Q: What surface of the target does this antibody Fv cover?

A: It covers a mostly helical face of a bacterial carrier domain-containing protein, where a hydrophobic patch is bordered by charged, largely acidic residues. The structures are computed, and so is every verdict on whether binding rises, falls or holds; nothing is measured.

Q: Here is the target: MNDLRQKITVQFHETLDATDSKLLVDELKDDTVLLDSGLDSLGFAILVARLEEELEFDPFVEMEDAVYPVTFGDFIAIYERREAQE

And here is the starting design: VH: EVQLVESGGGLVKPGGSLRLSCAASGFTLRKYISNWVRQAPGKGLEWVGRISSPLFLFPTDYAAPVKGRFTISRDDSKNTLYLQMNSLKSEDTAVYYCTTGRPRRLELFGMYYWGQGTLVTVSS VL: QSVLTQPPSVSGAPGQRVTISCTGSSSNKKSPEFVYWYQQLPGTAPKLIIYGKKKSPSGVPDRFSASKSGPSASLAITGLQAEDEADYYCQSLDLGKPFITVFGTGTKVTVL

The predicted pose of the binder on its target:
Amino acid sequence: MNDLRQKITVQFHETLDATDSKLLVDELKDDTVLLDSGLDSLGFAILVARLEEELEFDPFVEMEDAVYPVTFGDFIAIYERREAQE
Amino acid sequence: EVQLVESGGGLVKPGGSLRLSCAASGFTLRKYISNWVRQAPGKGLEWVGRISSPLFLFPTDYAAPVKGRFTISRDDSKNTLYLQMNSLKSEDTAVYYCTTGRPRRLELFGMYYWGQGTLVTVSS
Amino acid sequence: QSVLTQPPSVSGAPGQRVTISCTGSSSNKKSPEFVYWYQQLPGTAPKLIIYGKKKSPSGVPDRFSASKSGPSASLAITGLQAEDEADYYCQSLDLGKPFITVFGTGTKVTVL
């Protein structure tokens, strides 16, 4: 079990709850398109802020390109790439 | 060095309009979430509204007392934030600050940079 | 809108510890989201002194700290000094719709 992946997945669901949003798919999977997931742009910003508080880094500030992840798998990969550089 | 400078404050009669400007230097304003915050004389801080950056795509939001009367905008070519205030009331009398967070997500919704404020007085 | 309640004033002698509470009444959640603390010296703009759980901007003394428990957040100032005499505000987010920012009612710290 990937500890980072689990932290991100748990926080994803908690952020939906905190922003009064609901998951719009049966299950959050790597091929889930983020814009169809129930997480809006505010929810995305809150999620990343909460993950920064938990993980102590923000990979989106550190990225060379402003790449917006399309899928949940793309989102996780951004964090996994940053962790691997440590 | 980062600087925010507010201007455009002054005396205006109830029902009037005023536009405040906030010129930013030392950073690119469009990359940040920006706020207007006001403080009536001898009173506490009151958030007025927020405008997002193209990087975050939130809607602009306002405090209930000013919604429908105030409009926040940004001119990226001038690196300047604006507050258009219409239908002004005596309770809008305050020093108005522009503020920004920083791009790091934990700092987005805090107010790291502040101007020195501009006074708006609404009086007959 | 939500209200963040702070004591109107607190006081202490030089070298003492003072604490400032910030208590929210979020209708949907038990705790304020992302609490920030500001110091406002007389006649000046506010200055951010704490964000997140334990982070401070550069130049803020270590004697400023924050904690959060349930619906309340707290700012502590240890080793109180004359220059700490100021107004202090907490700030949080109300993540409802509309998404708003909320300041606390403010606390005047007096150094005896």

How do we name positions and compare variants?

A: Numbering runs sequentially along each chain, without an antibody scheme. Binder residues carry VH or VL, and all others belong to the target. Each variant is built on and compared with the reference, the best design so far.

Q: What does VH Arg104Ser do?

A: This CDR-H3 arginine lies against Glu52 and forms a salt bridge with it. The substitution is predicted to be neutral and is not kept. Serine hydrogen-bonds to Glu52, which may make up for the lost charge pair.

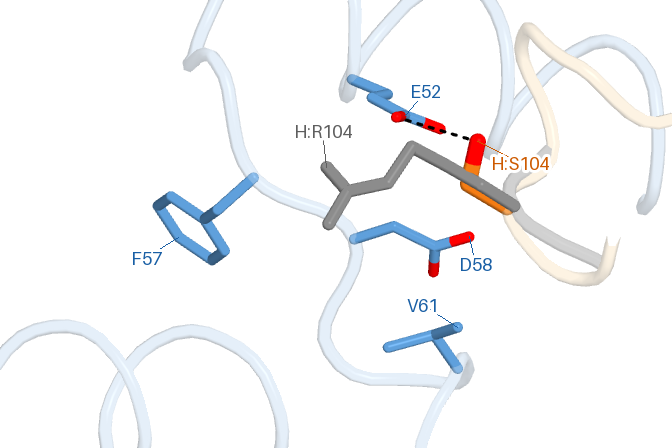
VH Arg104Ser near Glu52 and Asp58, with the old side chain gray, the new one orange and target residues blue. In every panel, a dashed line is a polar contact in that particular model; some don't hold up in repeat predictions, and the text doesn't count them.

Q: What about VH Arg104Phe + VL Phe34Glu + VL Leu95Met?

A: VH Arg104 pairs with Glu52, VL Phe34 in CDR-L1 covers Ile46, Ala49 and Arg50, and VL Leu95 in CDR-L3 touches Ile46. Computed binding goes down sharply, and no reliable pose emerges. A glutamate facing hydrophobic residues is a plausible cost, but no single substitution can be blamed.

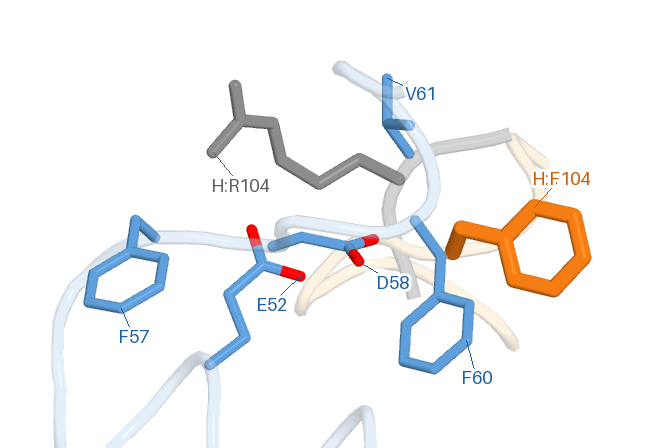
VH Arg104Phe, overlaid on the reference pose, near Glu52, Asp58 and Val61.

Q: And VL Phe99Tyr?

A: This CDR-L3 phenylalanine rests on Leu42. The variant ranks lower. Tyrosine still meets Leu42, while a backbone hydrogen bond between VL Lys53 and Glu53 disappears. The added hydroxyl may be poorly suited to this nonpolar spot.

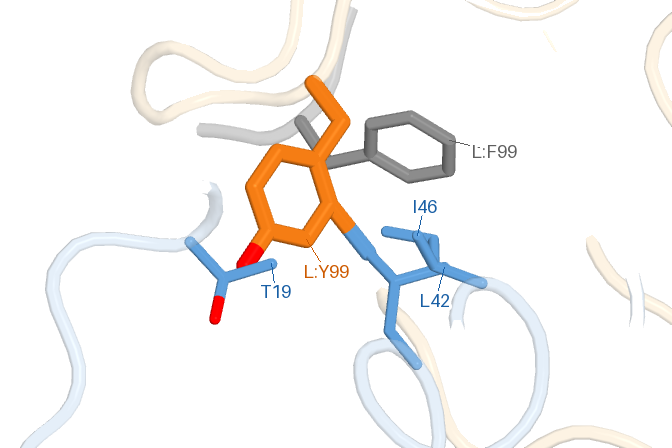
VL Phe99Tyr beside Thr19, Leu42 and Ile46.

Q: How does VH Phe58Val fare?

A: The CDR-H2 ring spans Ser41, Leu42 and Ala45. Computed binding is about unchanged, so phenylalanine stays. Valine only grazes Leu42, but VH Pro59 now meets that residue and VL Leu95 reaches Ala18, perhaps compensating.

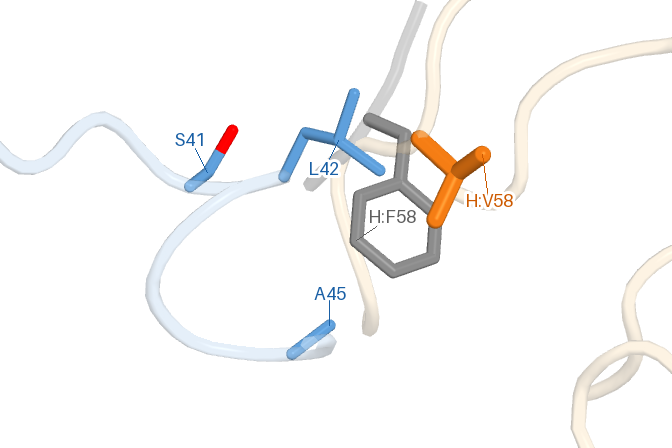
VH Phe58Val beside Ser41, Leu42 and Ala45.

Q: What happens with VL Lys54Arg?

A: This CDR-L2 lysine just brushes Glu56. The variant ranks about level and is set aside. Arginine finds no lasting contact, suggesting that this peripheral position contributes little.

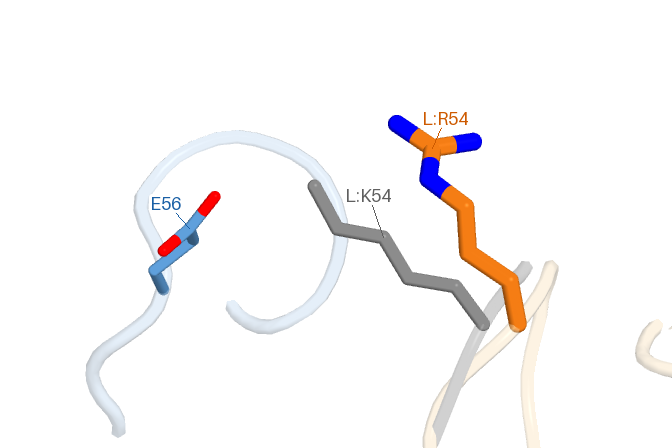
VL Lys54Arg near Glu56.

Q: And VL Leu95Lys?

A: The leucine sits against Ile46. This variant is expected to be a weaker binder. Lysine has no stable partner, and the pose shifts: CDR-H2 gains contacts with Ala45, Val48 and Phe60, while VH Arg104 loses Glu52. A charged side chain probably cannot replace nonpolar packing on Ile46.

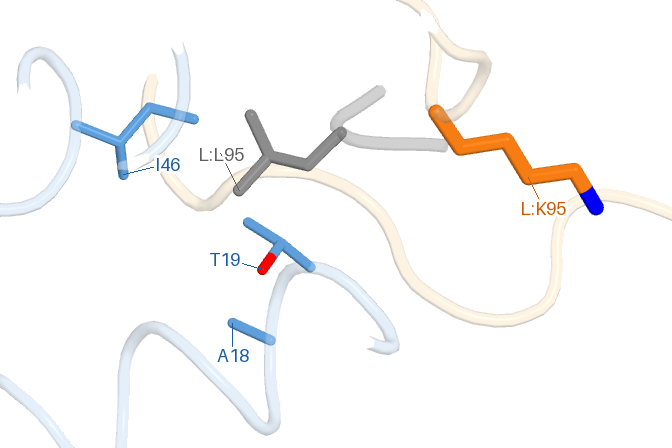
VL Leu95Lys near Ala18, Thr19 and Ile46.

Q: What does VH Phe109Tyr change?

A: This CDR-H3 ring also contacts Ile46. The substitution is predicted to be deleterious. Tyrosine keeps that contact and hydrogen-bonds to the Ala45 backbone, but VH Arg104 loses its packing on Glu52, and VL Lys53 lets go of Glu53. Accommodating the hydroxyl may cost more than its bond returns.

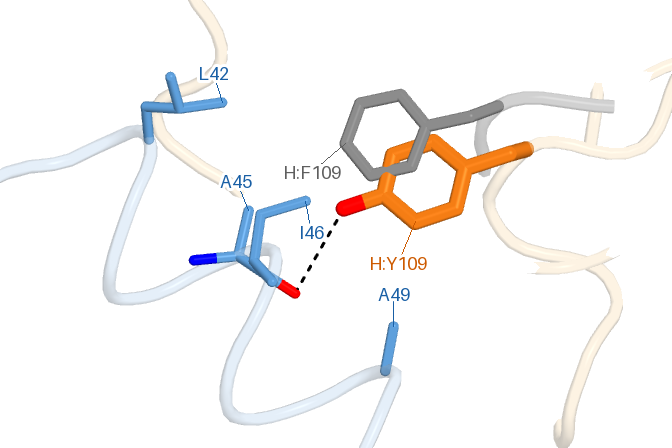
VH Phe109Tyr among Leu42, Ala45, Ile46 and Ala49.

Q: How about VH Arg104Lys?

A: Lysine retains the charge with which arginine pairs to Glu52. Computed binding holds roughly steady, and the reference stands. Lysine makes no persistent contact, and the pose shifts, adding CDR-H2 packing on Ala45, Val48 and Phe60. The salt bridge therefore seems dispensable.

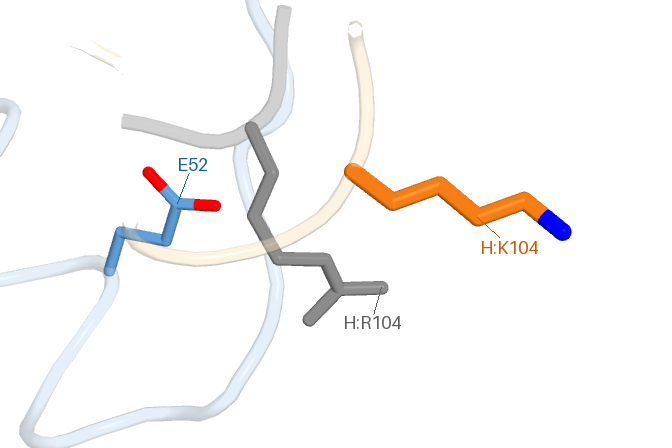
VH Arg104Lys near Glu52, with the old binder overlaid on the new pose.

Q: And VH Arg104Tyr?

A: Here an aromatic ring replaces the same partner of Glu52. The change is predicted to be neutral and is not adopted. Tyrosine lies across Glu52, Asp58 and Val61, apparently trading charge pairing for broader packing.

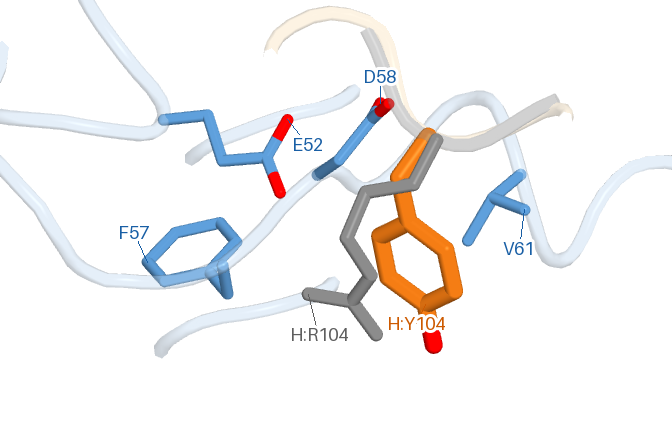
VH Arg104Tyr beside Glu52, Asp58 and Val61.

Q: What comes of VH Pro103Leu + VH Arg105Ala + VL Pro32Tyr?

A: In CDR-H3, VH Pro103 skims Asp58 and Val61, while VH Arg105 contacts Val48, Ala49 and Asp58 and makes backbone hydrogen bonds to Glu52 and Asp58. VL Pro32 in CDR-L1 has no regular contact. The variant ranks higher and becomes the reference.

VH Ala105 retains the backbone bonds and the packing on Val48 and Ala49, so the long side chain looks unnecessary. VH Leu103 remains marginal, and VL Tyr32 finds no steady partner. Elsewhere, VH Phe56 gains a backbone hydrogen bond to Ser41, and VL Lys30 bonds to the Asp17 backbone. The credit belongs to the combination.

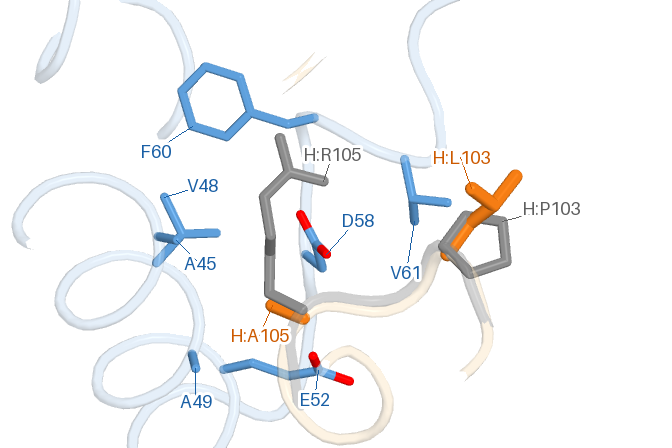
VH Arg105Ala and VH Pro103Leu near Val48, Ala49, Glu52, Asp58 and Val61.

Q: What does VH Arg104Ser do on this reference?

A: The arginine still leans on Glu52 and pairs with its charge. Computed binding goes up, and serine is carried forward. It hydrogen-bonds to Glu52 and touches Asp58, while VH Leu103 settles onto Val61. Since the same substitution is neutral in the starting design, its benefit probably depends on the altered neighbors.

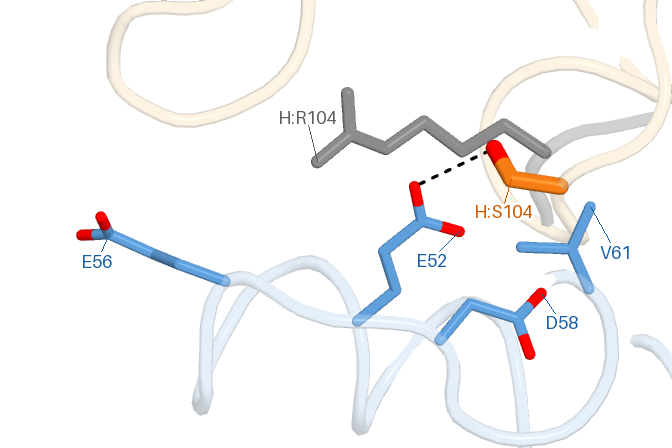
VH Arg104Ser beside Glu52, Asp58 and Val61.

Q: And VH Leu106Arg?

A: This CDR-H3 leucine lies along Glu52 and Glu53, with a backbone hydrogen bond to Glu52. The variant is expected to be a much weaker binder. Arginine preserves those contacts, but VH Ser104 loses Asp58, and a salt bridge from VL Lys55 to Glu52 breaks. Despite its complementary charge, arginine may disrupt the existing arrangement around Glu52.

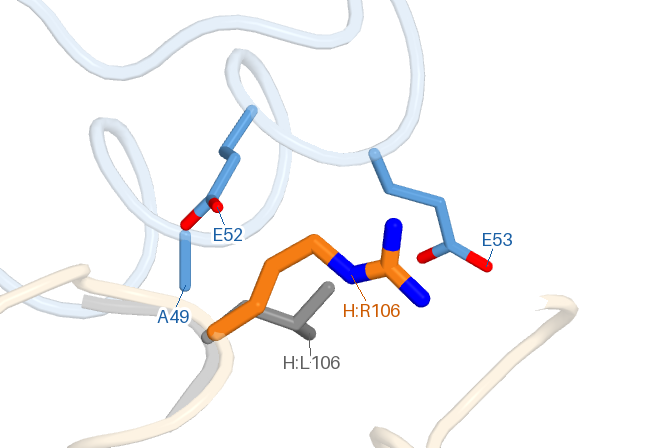
VH Leu106Arg beside Ala49, Glu52 and Glu53.

Q: How does VL Phe99Tyr behave in this background?

A: The phenylalanine still sits on Leu42. Computed binding goes down again. Tyrosine reaches Thr19, Leu42 and Ile46, and further contacts appear elsewhere, so the contacts do not explain the drop. Partial burial of the hydroxyl is one possible cost.

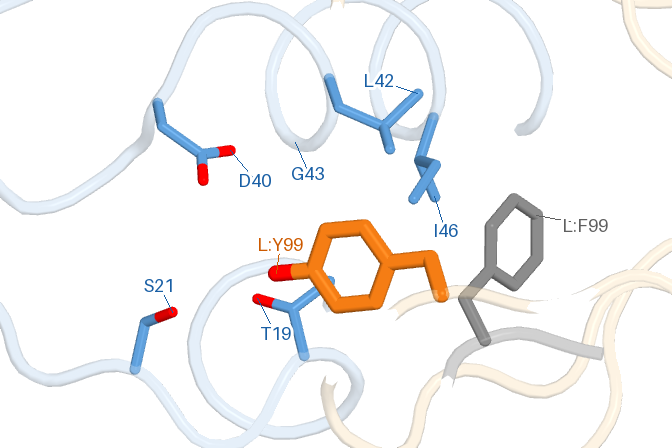
VL Phe99Tyr near Thr19, Leu42, Gly43 and Ile46.

Q: What about VH Arg102Gly?

A: This CDR-H3 arginine has no sustained contact with the target. The substitution is predicted to be beneficial and joins the reference. Glycine makes no such contact either, so the effect may be indirect, perhaps through the backbone shapes that glycine allows.

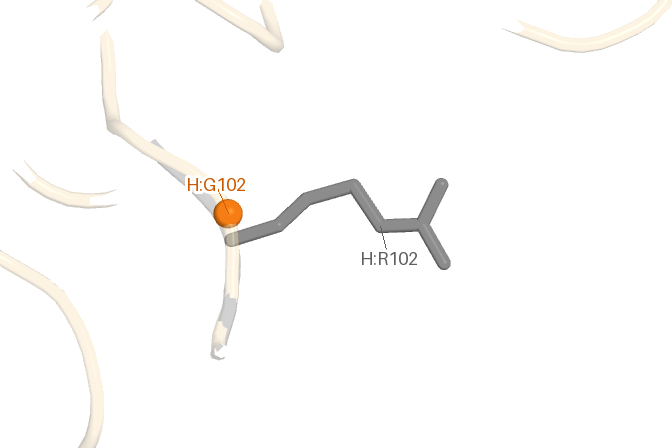
VH Arg102Gly, with no target residue close enough to draw.

Q: How does VH Phe109Leu + VL Gly52Glu + VL Leu95Ile fare?

A: VH Phe109 now covers Leu42, Ala45 and Ile46, VL Gly52 in CDR-L2 grazes Glu53, and VL Leu95 meets Ala18 and Ile46. The variant ranks lower. VL Ile95 keeps its partners, but VH Leu109 scarcely reaches Ile46 and Ala49, VL Glu52 presses a like charge against Glu53, and the VL Lys55 salt bridge is lost. Thinner packing and repulsion could both contribute.

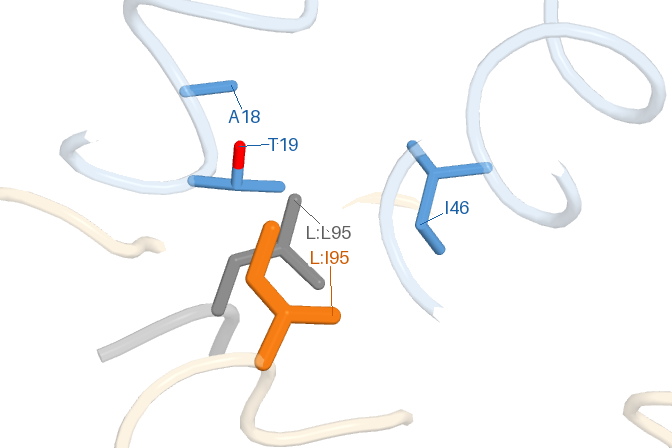
VL Leu95Ile near Ala18, Thr19 and Ile46.

Q: And VH Ser104Tyr?

A: The serine hydrogen-bonds to Glu52 and touches Asp58. The substitution is predicted to be deleterious, so serine stays. Tyrosine spreads over Glu52, Asp58 and Val61 without that bond, and VH Phe58 loses Ser41 and Ala45. The remodelled loop seems to suit a small polar residue better.

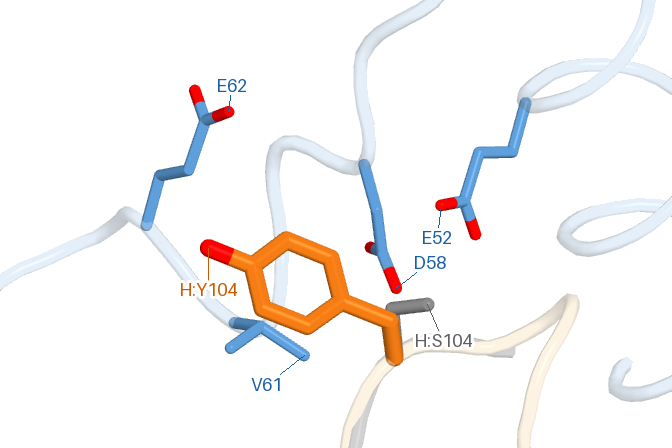
VH Ser104Tyr beside Glu52, Asp58 and Val61.

Q: Which design is best overall?

A: It carries VH Arg102Gly + VH Pro103Leu + VH Arg104Ser + VH Arg105Ala + VL Pro32Tyr. It ranks far higher than the start, and its interface is modelled with confidence.

Its sequence is: VH: EVQLVESGGGLVKPGGSLRLSCAASGFTLRKYISNWVRQAPGKGLEWVGRISSPLFLFPTDYAAPVKGRFTISRDDSKNTLYLQMNSLKSEDTAVYYCTTGGLSALELFGMYYWGQGTLVTVSS VL: QSVLTQPPSVSGAPGQRVTISCTGSSSNKKSYEFVYWYQQLPGTAPKLIIYGKKKSPSGVPDRFSASKSGPSASLAITGLQAEDEADYYCQSLDLGKPFITVFGTGTKVTVL

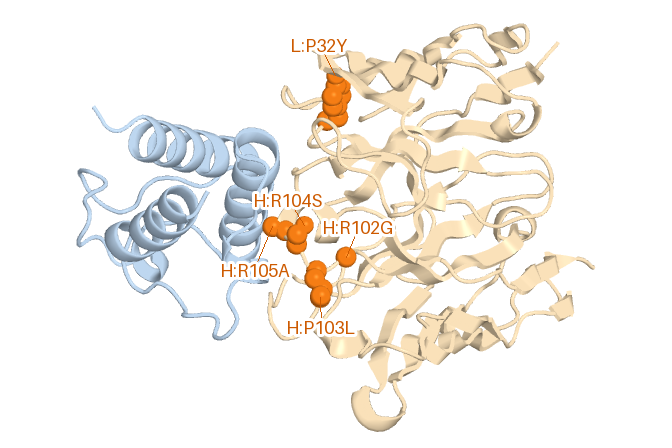
The final complex, with the target pale blue, the binder pale orange and side chains that differ from the start as orange spheres.

Q: What does this target want from a binder?

A: The predictions favor nonpolar cover for Leu42, Ala45, Ile46 and Ala49, supplied by VH Phe109, VL Phe34, VL Leu95 and VL Phe99. VH Phe58 joins them, though valine is tolerated there in the starting design.

Near Glu52 and Asp58, they favor a CDR-H3 with fewer arginines: small VH Ser104 and VH Ala105 and nonpolar VH Leu106 provide hydrogen bonds, largely through the backbone, with VH Gly102 away from the target. Charge pairs sit at the rim, joining VL Lys30 to Asp17, VL Glu33 to Arg50 and VL Lys55 to Glu52.

The predictions disfavor hydroxyls on VH Phe109 and VL Phe99, lysine in place of VL Leu95, and tyrosine in place of VH Ser104. They strongly disfavor arginine in place of VH Leu106, even though the neighboring target surface is acidic.